# Redesigning a minibinder for a Parvarchaeum response regulator receiver protein

Our target is a response regulator receiver protein from Parvarchaeum.

Target sequence: MRNTDITAEPGKEFVFRLKDGKEVGRAGTLNGFESLIRTLPSDSLEFHNNGKHFSAWLRYLKQDKIANAFDRIDSKGELLRKDLLNAIKLNKL

Starting minibinder: MKEALRFMFKFLADLDLDEEQEEELRKIKDEFEEYLEKDGGEDADNKFSEFEVQMMQLAREAGVDEAEIDKMVDKMEKMIEEAKKKQ

A model of the two together, with the target as the first chain:
Amino acid sequence: MRNTDITAEPGKEFVFRLKDGKEVGRAGTLNGFESLIRTLPSDSLEFHNNGKHFSAWLRYLKQDKIANAFDRIDSKGELLRKDLLNAIKLNKL
Amino acid sequence: MKEALRFMFKFLADLDLDEEQEEELRKIKDEFEEYLEKDGGEDADNKFSEFEVQMMQLAREAGVDEAEIDKMVDKMEKMIEEAKKKQ
């Protein structure tokens, strides 16, 4: 298999939350992270993108290309979801 | 990635851009050429991912509908995959 799923250390998973702090998902791998971006509420995506939480975690995983793309994305709602997913698709190692 | 970005430049250049949009495209292109001259490694690649986002946003501002943006992204993905096979 030419691709292996990039995996966070135990305890270093990305925790998707709503603005009030409620956990709505948890990803331990880059593929899992992408899957949750596809399905979770856009409010959670906006919360995390506005706080640069996604790009920080991606840099922890050494995914600097994706992180830099995410930092430039300022769209909202379903356009945000689409832009985040396209950035992952075009910049995966 | 370089080939995918060159495709995006061609795509945008064929659009009916207004003067502000043409100036924005020119600035992105000038910066891209600057990074190409540096024979950049990982830093250039990281900057190229930012150019991808900027040019998609420009296409949207120029009135390209999302279905056409989807087609552009699909072509870029194929170009990137083909470039990886040469490495």

Every structure and binding effect we discuss is predicted by computation, and none has been measured.

## 1. E52M and K84Y

We begin with E52M and K84Y. On the binder's helix 3, E52 rests against target L90 and hydrogen-bonds to target N91, while K84, on helix 4, bonds to the backbone of target K92.

By the score, this variant is far inferior to the parent sequence, our best design so far. Y84 finds target L93, but M52 holds no steady contact, which may be the costly part.

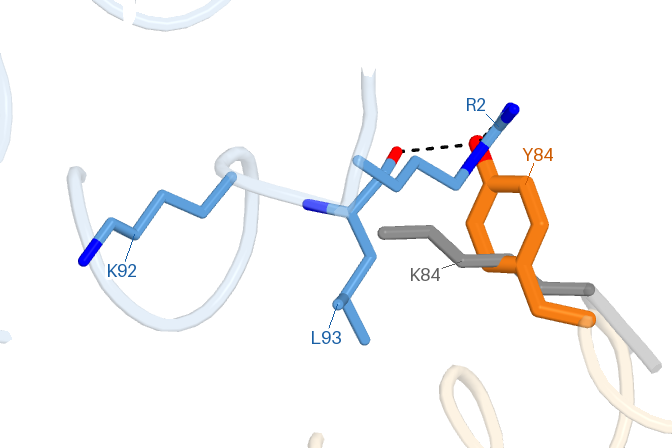
K84Y near target K92 and L93, with the old side chain gray, the new one orange and target residues blue. The close-ups each come from a single predicted structure, whose polar contacts are dashed; the text follows the consensus of the predictions, so the two can differ.

## 2. Q57G and M76W

Q57G removes a helix 3 side chain that hydrogen-bonds to the backbone of target R72. M76W enlarges a helix 4 residue lying against target L90.

The result is far inferior, and no reliable binding arrangement emerges. Glycine may loosen the helix, or tryptophan may be too bulky.

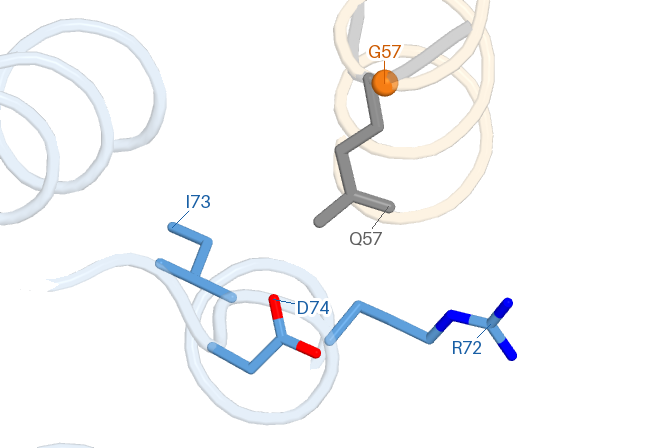
Q57G overlaid on the parent's pose, near target R72, I73 and D74.

## 3. S49A and E52S

Now consider S49A and E52S, both on helix 3. S49 touches target K65 and bonds to its backbone, and E52 meets target L90 and N91.

The score rates this pair far inferior. A49 contacts target A69, S52 only grazes the glutamate's partners, and salt bridges to target K65 and R72 disappear. Serine is probably too short for position 52.

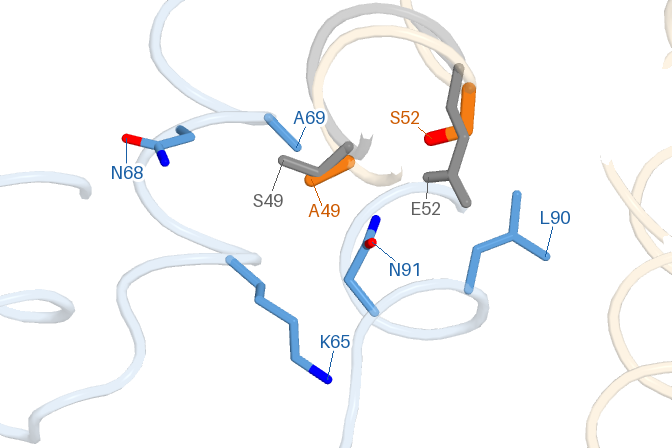
S49A and E52S with target K65, A69, L90 and N91.

## 4. V53S, R60V, E66R and D70E

V53S replaces a valine nestled among target A69, R72 and I73. R60V, E66R and D70E alter three salt bridges, the first to target D83 and the others to target K82.

This variant is far inferior, and it docks differently. S53 has no steady partner, while V60, R66 and E70 meet target G21, D20 and K19, respectively. Losing hydrophobic packing and charge pairing together plausibly undoes the original fit.

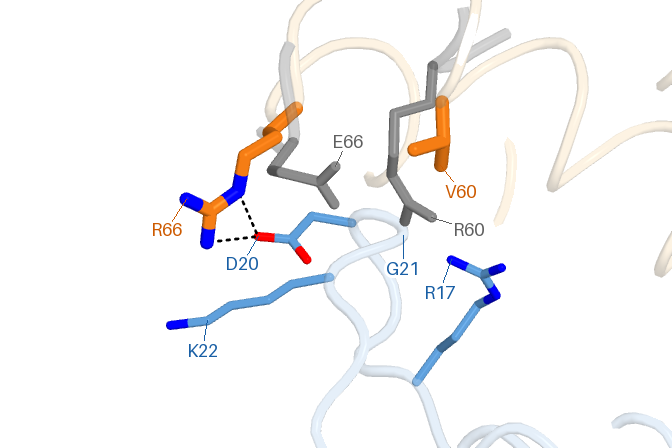
E66R and R60V near target D20 and G21, with the old binder overlaid on the new pose.

## 5. D45S and E52D

D45S changes the helix 3 residue that forms a salt bridge with target K65. E52D shortens the acid facing target L90 and N91.

By the score, the variant is inferior. S45 hydrogen-bonds to target K65, and D52 keeps its bond to target N91 but leaves target L90. That bond alone is apparently insufficient, although either substitution could be responsible.

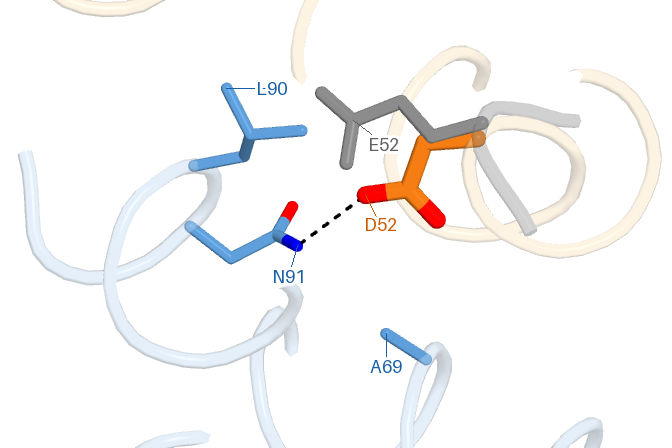
E52D beside target A69, L90 and N91.

## 6. Q54E and E61R

Q54E puts a charge on a helix 3 residue already touching target R72. Farther along, E61R reverses a charge with no steady target contact.

This variant is superior by the score and becomes the parent sequence. E54 forms a salt bridge with target R72, and binder Q57 gains a bond to the backbone of target D74, although binder D45 loses its bridge. Since R61 stays unengaged, the new charge pair is the likelier explanation, but we haven't isolated it.

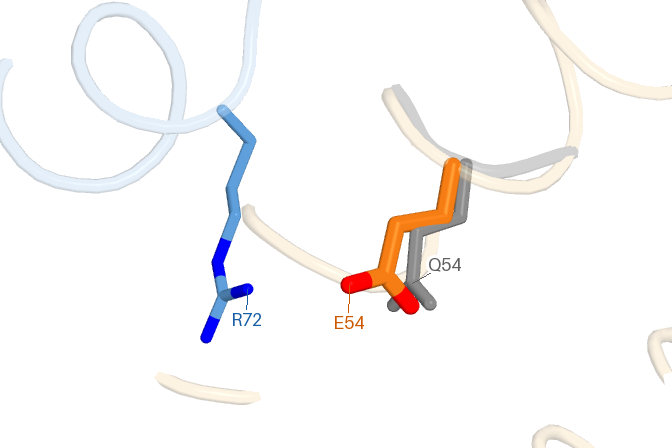
Q54E beside target R72.

## 7. E54D, E66V, E77K and I80R

E54D shortens that partner of target R72. On helix 4, E66V removes an acid contacting target L79 and K82, E77K reverses the charge beside target K89, and I80R replaces an isoleucine touching target L90 and L93.

The combination is far inferior and cannot be placed reliably on the target. Losing acids and adding positive charge near the target's lysines may be to blame.

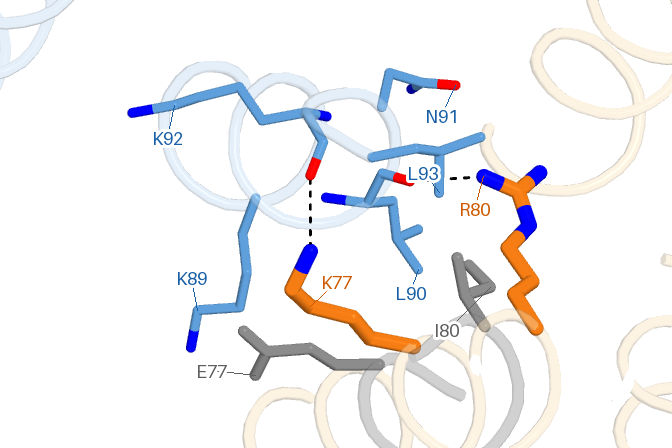
E77K and I80R with target K89, L90 and L93.

## 8. E37K, S49A, E77L and K85A

S49A removes the hydroxyl bonded to the backbone of target K65, and E77L puts a hydrophobic residue beside target K89. E37K, on helix 2, and K85A, on helix 4, change residues without steady target contacts.

The score finds this variant superior, so all four carry forward. A49 still touches target K65, L77 spans target K89 and L90, and binder N46 and E50 gain hydrogen bonds. Leucine may help by covering nonpolar surface. Seeing S49A accepted here also points toward E52S as the trouble in variant 3.

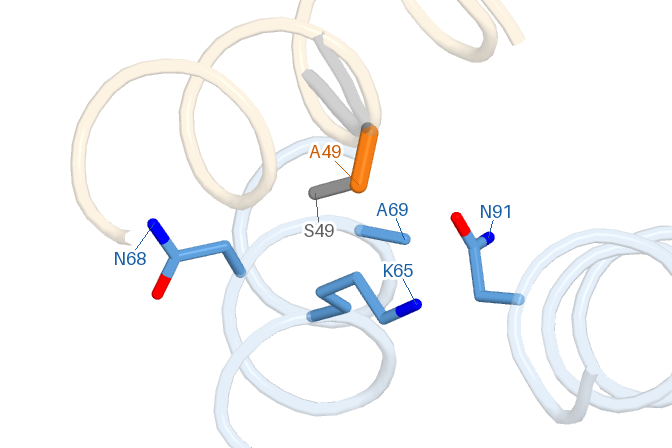
S49A with target K65, N68 and A69.

## 9. E52L and V73Y

What about more hydrophobic bulk around target L90? E52L replaces the glutamate touching it and target N91, while V73Y enlarges a helix 4 valine touching it and target N86.

The outcome is far inferior. L52 keeps target L90 without the hydrogen bond, Y73 retains only target N86, and binder D45 and N46 lose their contacts. The large ring may be shifting the binder.

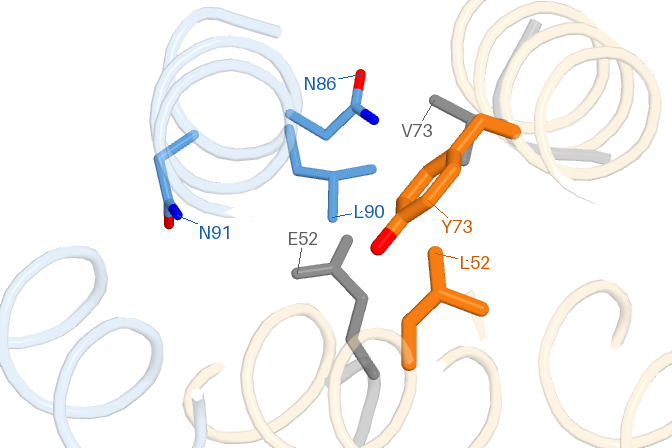
V73Y and E52L with target N86, L90 and N91.

## 10. E52G and K84M

E52G strips away the side chain facing target L90 and N91, and K84M replaces a lysine that just brushes target L93.

We get a far inferior variant. M84 settles against target L93, but G52 hardly reaches target L90, and binder D45 and N46 again disengage. Position 52 seems to need a side chain with reach.

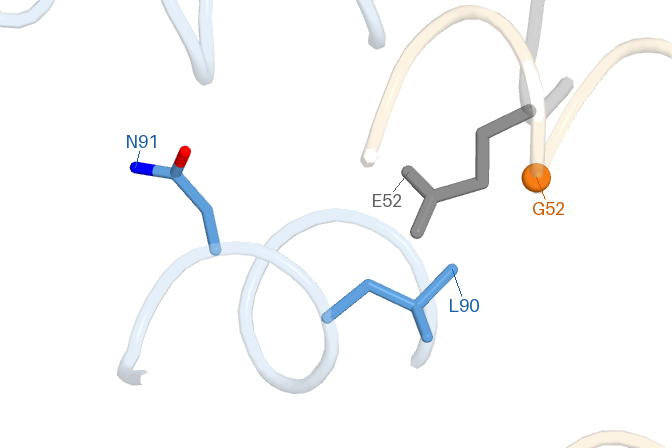
E52G beside target L90 and N91.

## 11. E50D and R61K

Both E50D and R61K preserve charge on helix 3. E50 hydrogen-bonds to target N68 and forms a salt bridge with target R72, whereas R61 has no steady partner.

By the score, the pair is far inferior. D50 still touches target R72 but makes neither polar interaction. The likely lesson is that one methylene can decide whether a charge reaches its partner.

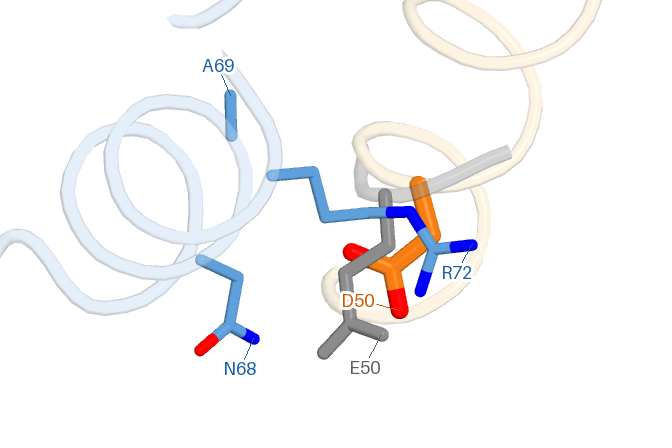
E50D with target N68, A69 and R72.

## 12. E52Q and M76E

E52Q keeps the length of the residue facing target L90 and N91 but removes its charge. M76E turns a methionine touching target L90 into an acid.

This pair is superior and gives us a new parent sequence. Q52 stays against target L90 without bonding to target N91. E76 only skims target L90, binder I80 regains contact with it, and binder E50 loses its salt bridge. These contacts don't readily explain the gain, though a long, neutral polar residue may suit position 52.

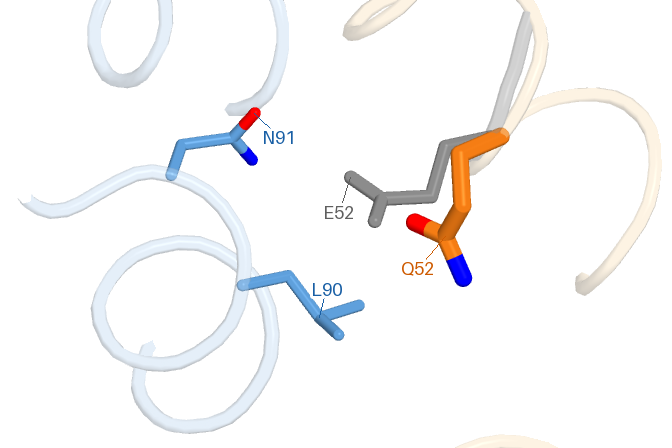
E52Q beside target L90 and N91.

## 13. A49R, E54F, R60Q and L77F

A49R enlarges the residue against target K65, and L77F the one against target K89 and L90. E54F and R60Q remove the charges paired with target R72 and D83.

The variant proves far inferior, with no dependable pose. Losing two salt bridges while placing arginine beside a lysine is a plausible cause.

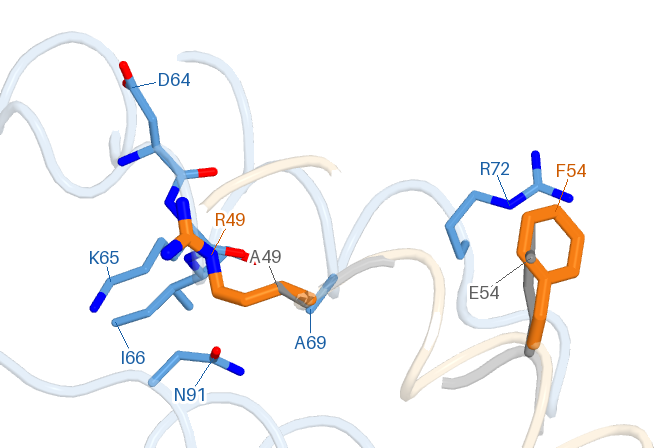
A49R and E54F overlaid on the parent's pose, near target K65 and R72.

## 14. R60G and V73I

R60G removes the helix 3 arginine that lies on target L79 and pairs with target D83. V73I adds one carbon against target N86 and L90.

Here the score is far inferior, and the binder's placement is uncertain. I suspect the missing arginine, but crowding at position 73 is also possible.

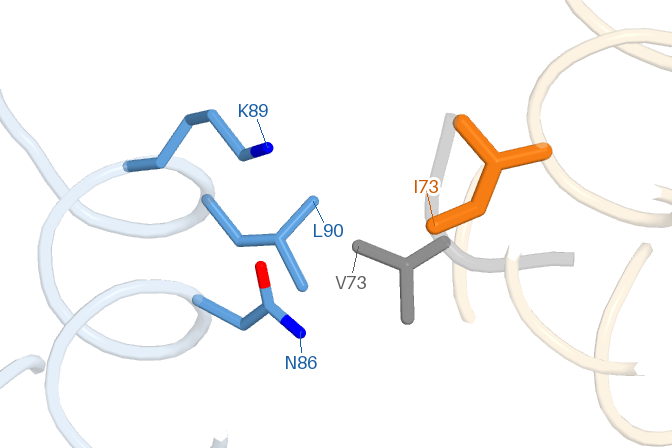
V73I overlaid on the parent's pose, near target N86, K89 and L90.

## 15. E50K, E54D, M56R and E66F

E50K and E54D alter both glutamates at target R72. M56R changes a helix 3 residue touching target D83, and E66F removes the acid paired with target K82.

Together they are far inferior, leaving no trustworthy complex to inspect. Binder K50 may repel target R72 just as other charge pairs are disrupted.

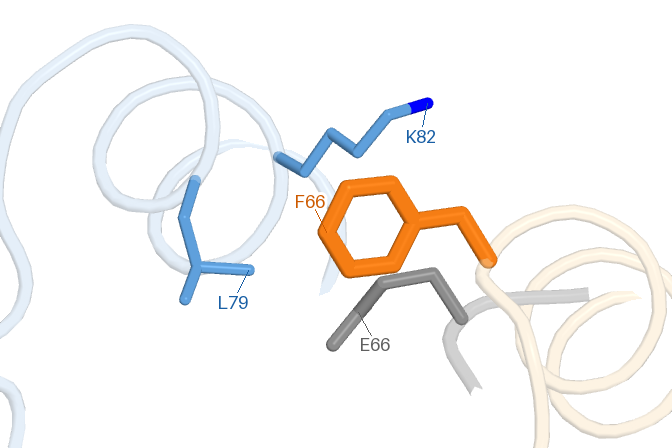
E66F beside target L79 and K82.

## 16. E54F and L77D

E54F trades the acid paired with target R72 for a ring. L77D puts a short acid in place of the leucine covering target K89 and L90.

This variant is inferior to the parent sequence. F54 lies against target R72 without a salt bridge, and D77 keeps only target K89. Either lost interaction could account for the decline.

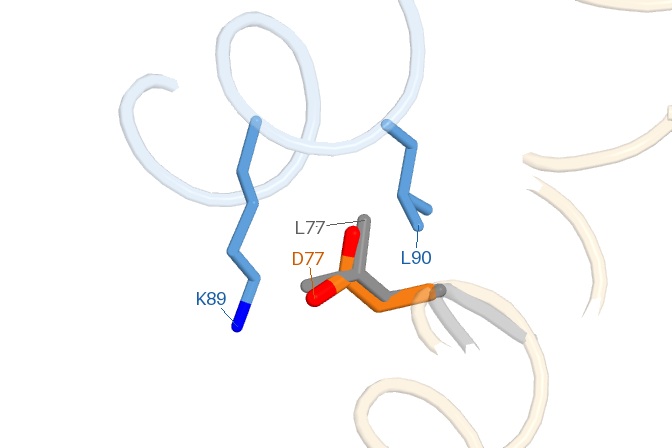
L77D beside target K89 and L90.

## 17. E54R, Q57E, E66R and L77Q

E54R and E66R reverse the charges facing target R72 and K82. Q57E changes the amide bonded to the backbone of target R72 and D74, and L77Q makes the contact with target K89 and L90 polar.

The score marks this set far inferior, and no convincing pose appears. Repulsion between like charges is a reasonable guess.

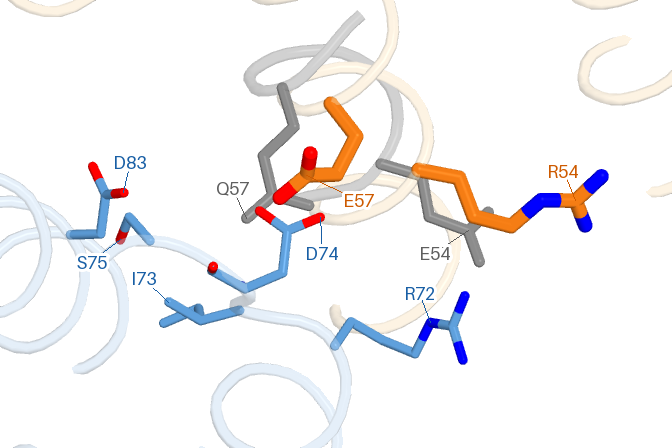
Q57E and E54R overlaid on the parent's pose, near target R72 and D74.

## 18. M56K, Q57K, E66F and E76Q

M56K puts lysine by target D83, and Q57K replaces the amide bonded to target R72 and D74. E66F removes the acid at target K82, while E76Q neutralizes a residue grazing target L90.

This variant is far inferior, with its position on the target unresolved. Giving up both the amide and a salt bridge may be too costly.

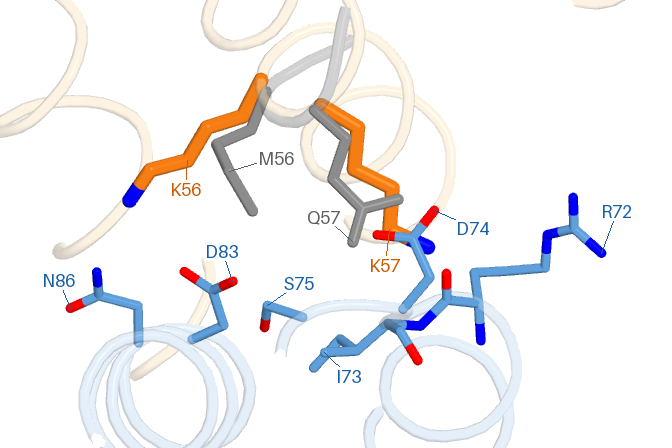
Q57K and M56K overlaid on the parent's pose, near target R72, D74 and D83.

## 19. Y35T and L77E

Y35T changes a helix 2 residue with no steady target contact. L77E restores glutamate where leucine touches target K89 and L90.

The score is essentially unchanged, and we keep the parent sequence. T35 remains unengaged, while E77 gives up target L90 and forms a salt bridge with target K89. The two interactions may roughly offset each other.

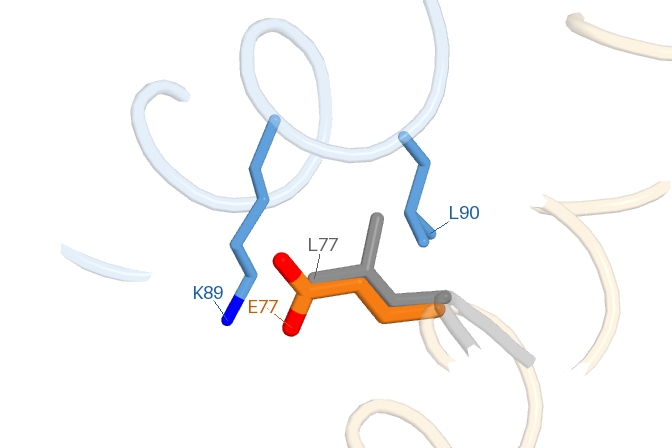
L77E beside target K89 and L90.

## What this target wants from a binder

Our best design is variant 12, far superior to the start by the score and with a confidently predicted interface. It carries E37K, S49A, E52Q, Q54E, E61R, M76E, E77L and K85A.

Final sequence: MKEALRFMFKFLADLDLDEEQEEELRKIKDEFEEYLKKDGGEDADNKFAEFQVEMMQLARRAGVDEAEIDKMVDKELKMIEEAKAKQ

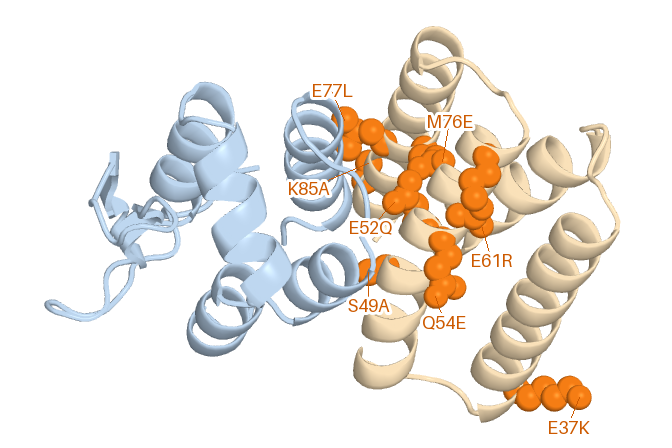
The final complex, with the target pale blue, the binder pale orange and side chains that differ from the start as orange spheres.

Because substitutions always come in groups, our lessons about single positions are inferences. The predictions favor an interface on binder helices 3 and 4 with well-matched charges: glutamates at 50 and 54 toward target R72, acids at 66 and 70 toward target K82, and arginine at 60 toward target D83. Binder N46 and Q57 add amides that bond to the target's backbone.

They also favor compact nonpolar residues, with valine at 53 against target A69 and I73, valine at 73 against target L90, and room for alanine at 49. Around target L90, the preferred arrangement has glutamine at 52 and isoleucine at 80, while 77 accepts leucine or glutamate.

Finally, the predictions argue against shortening the glutamates at 50 and 54, making 52 short or purely hydrophobic, putting glycine or bulky rings at these contact positions, and turning acids into positive residues opposite target R72, K82 or K89.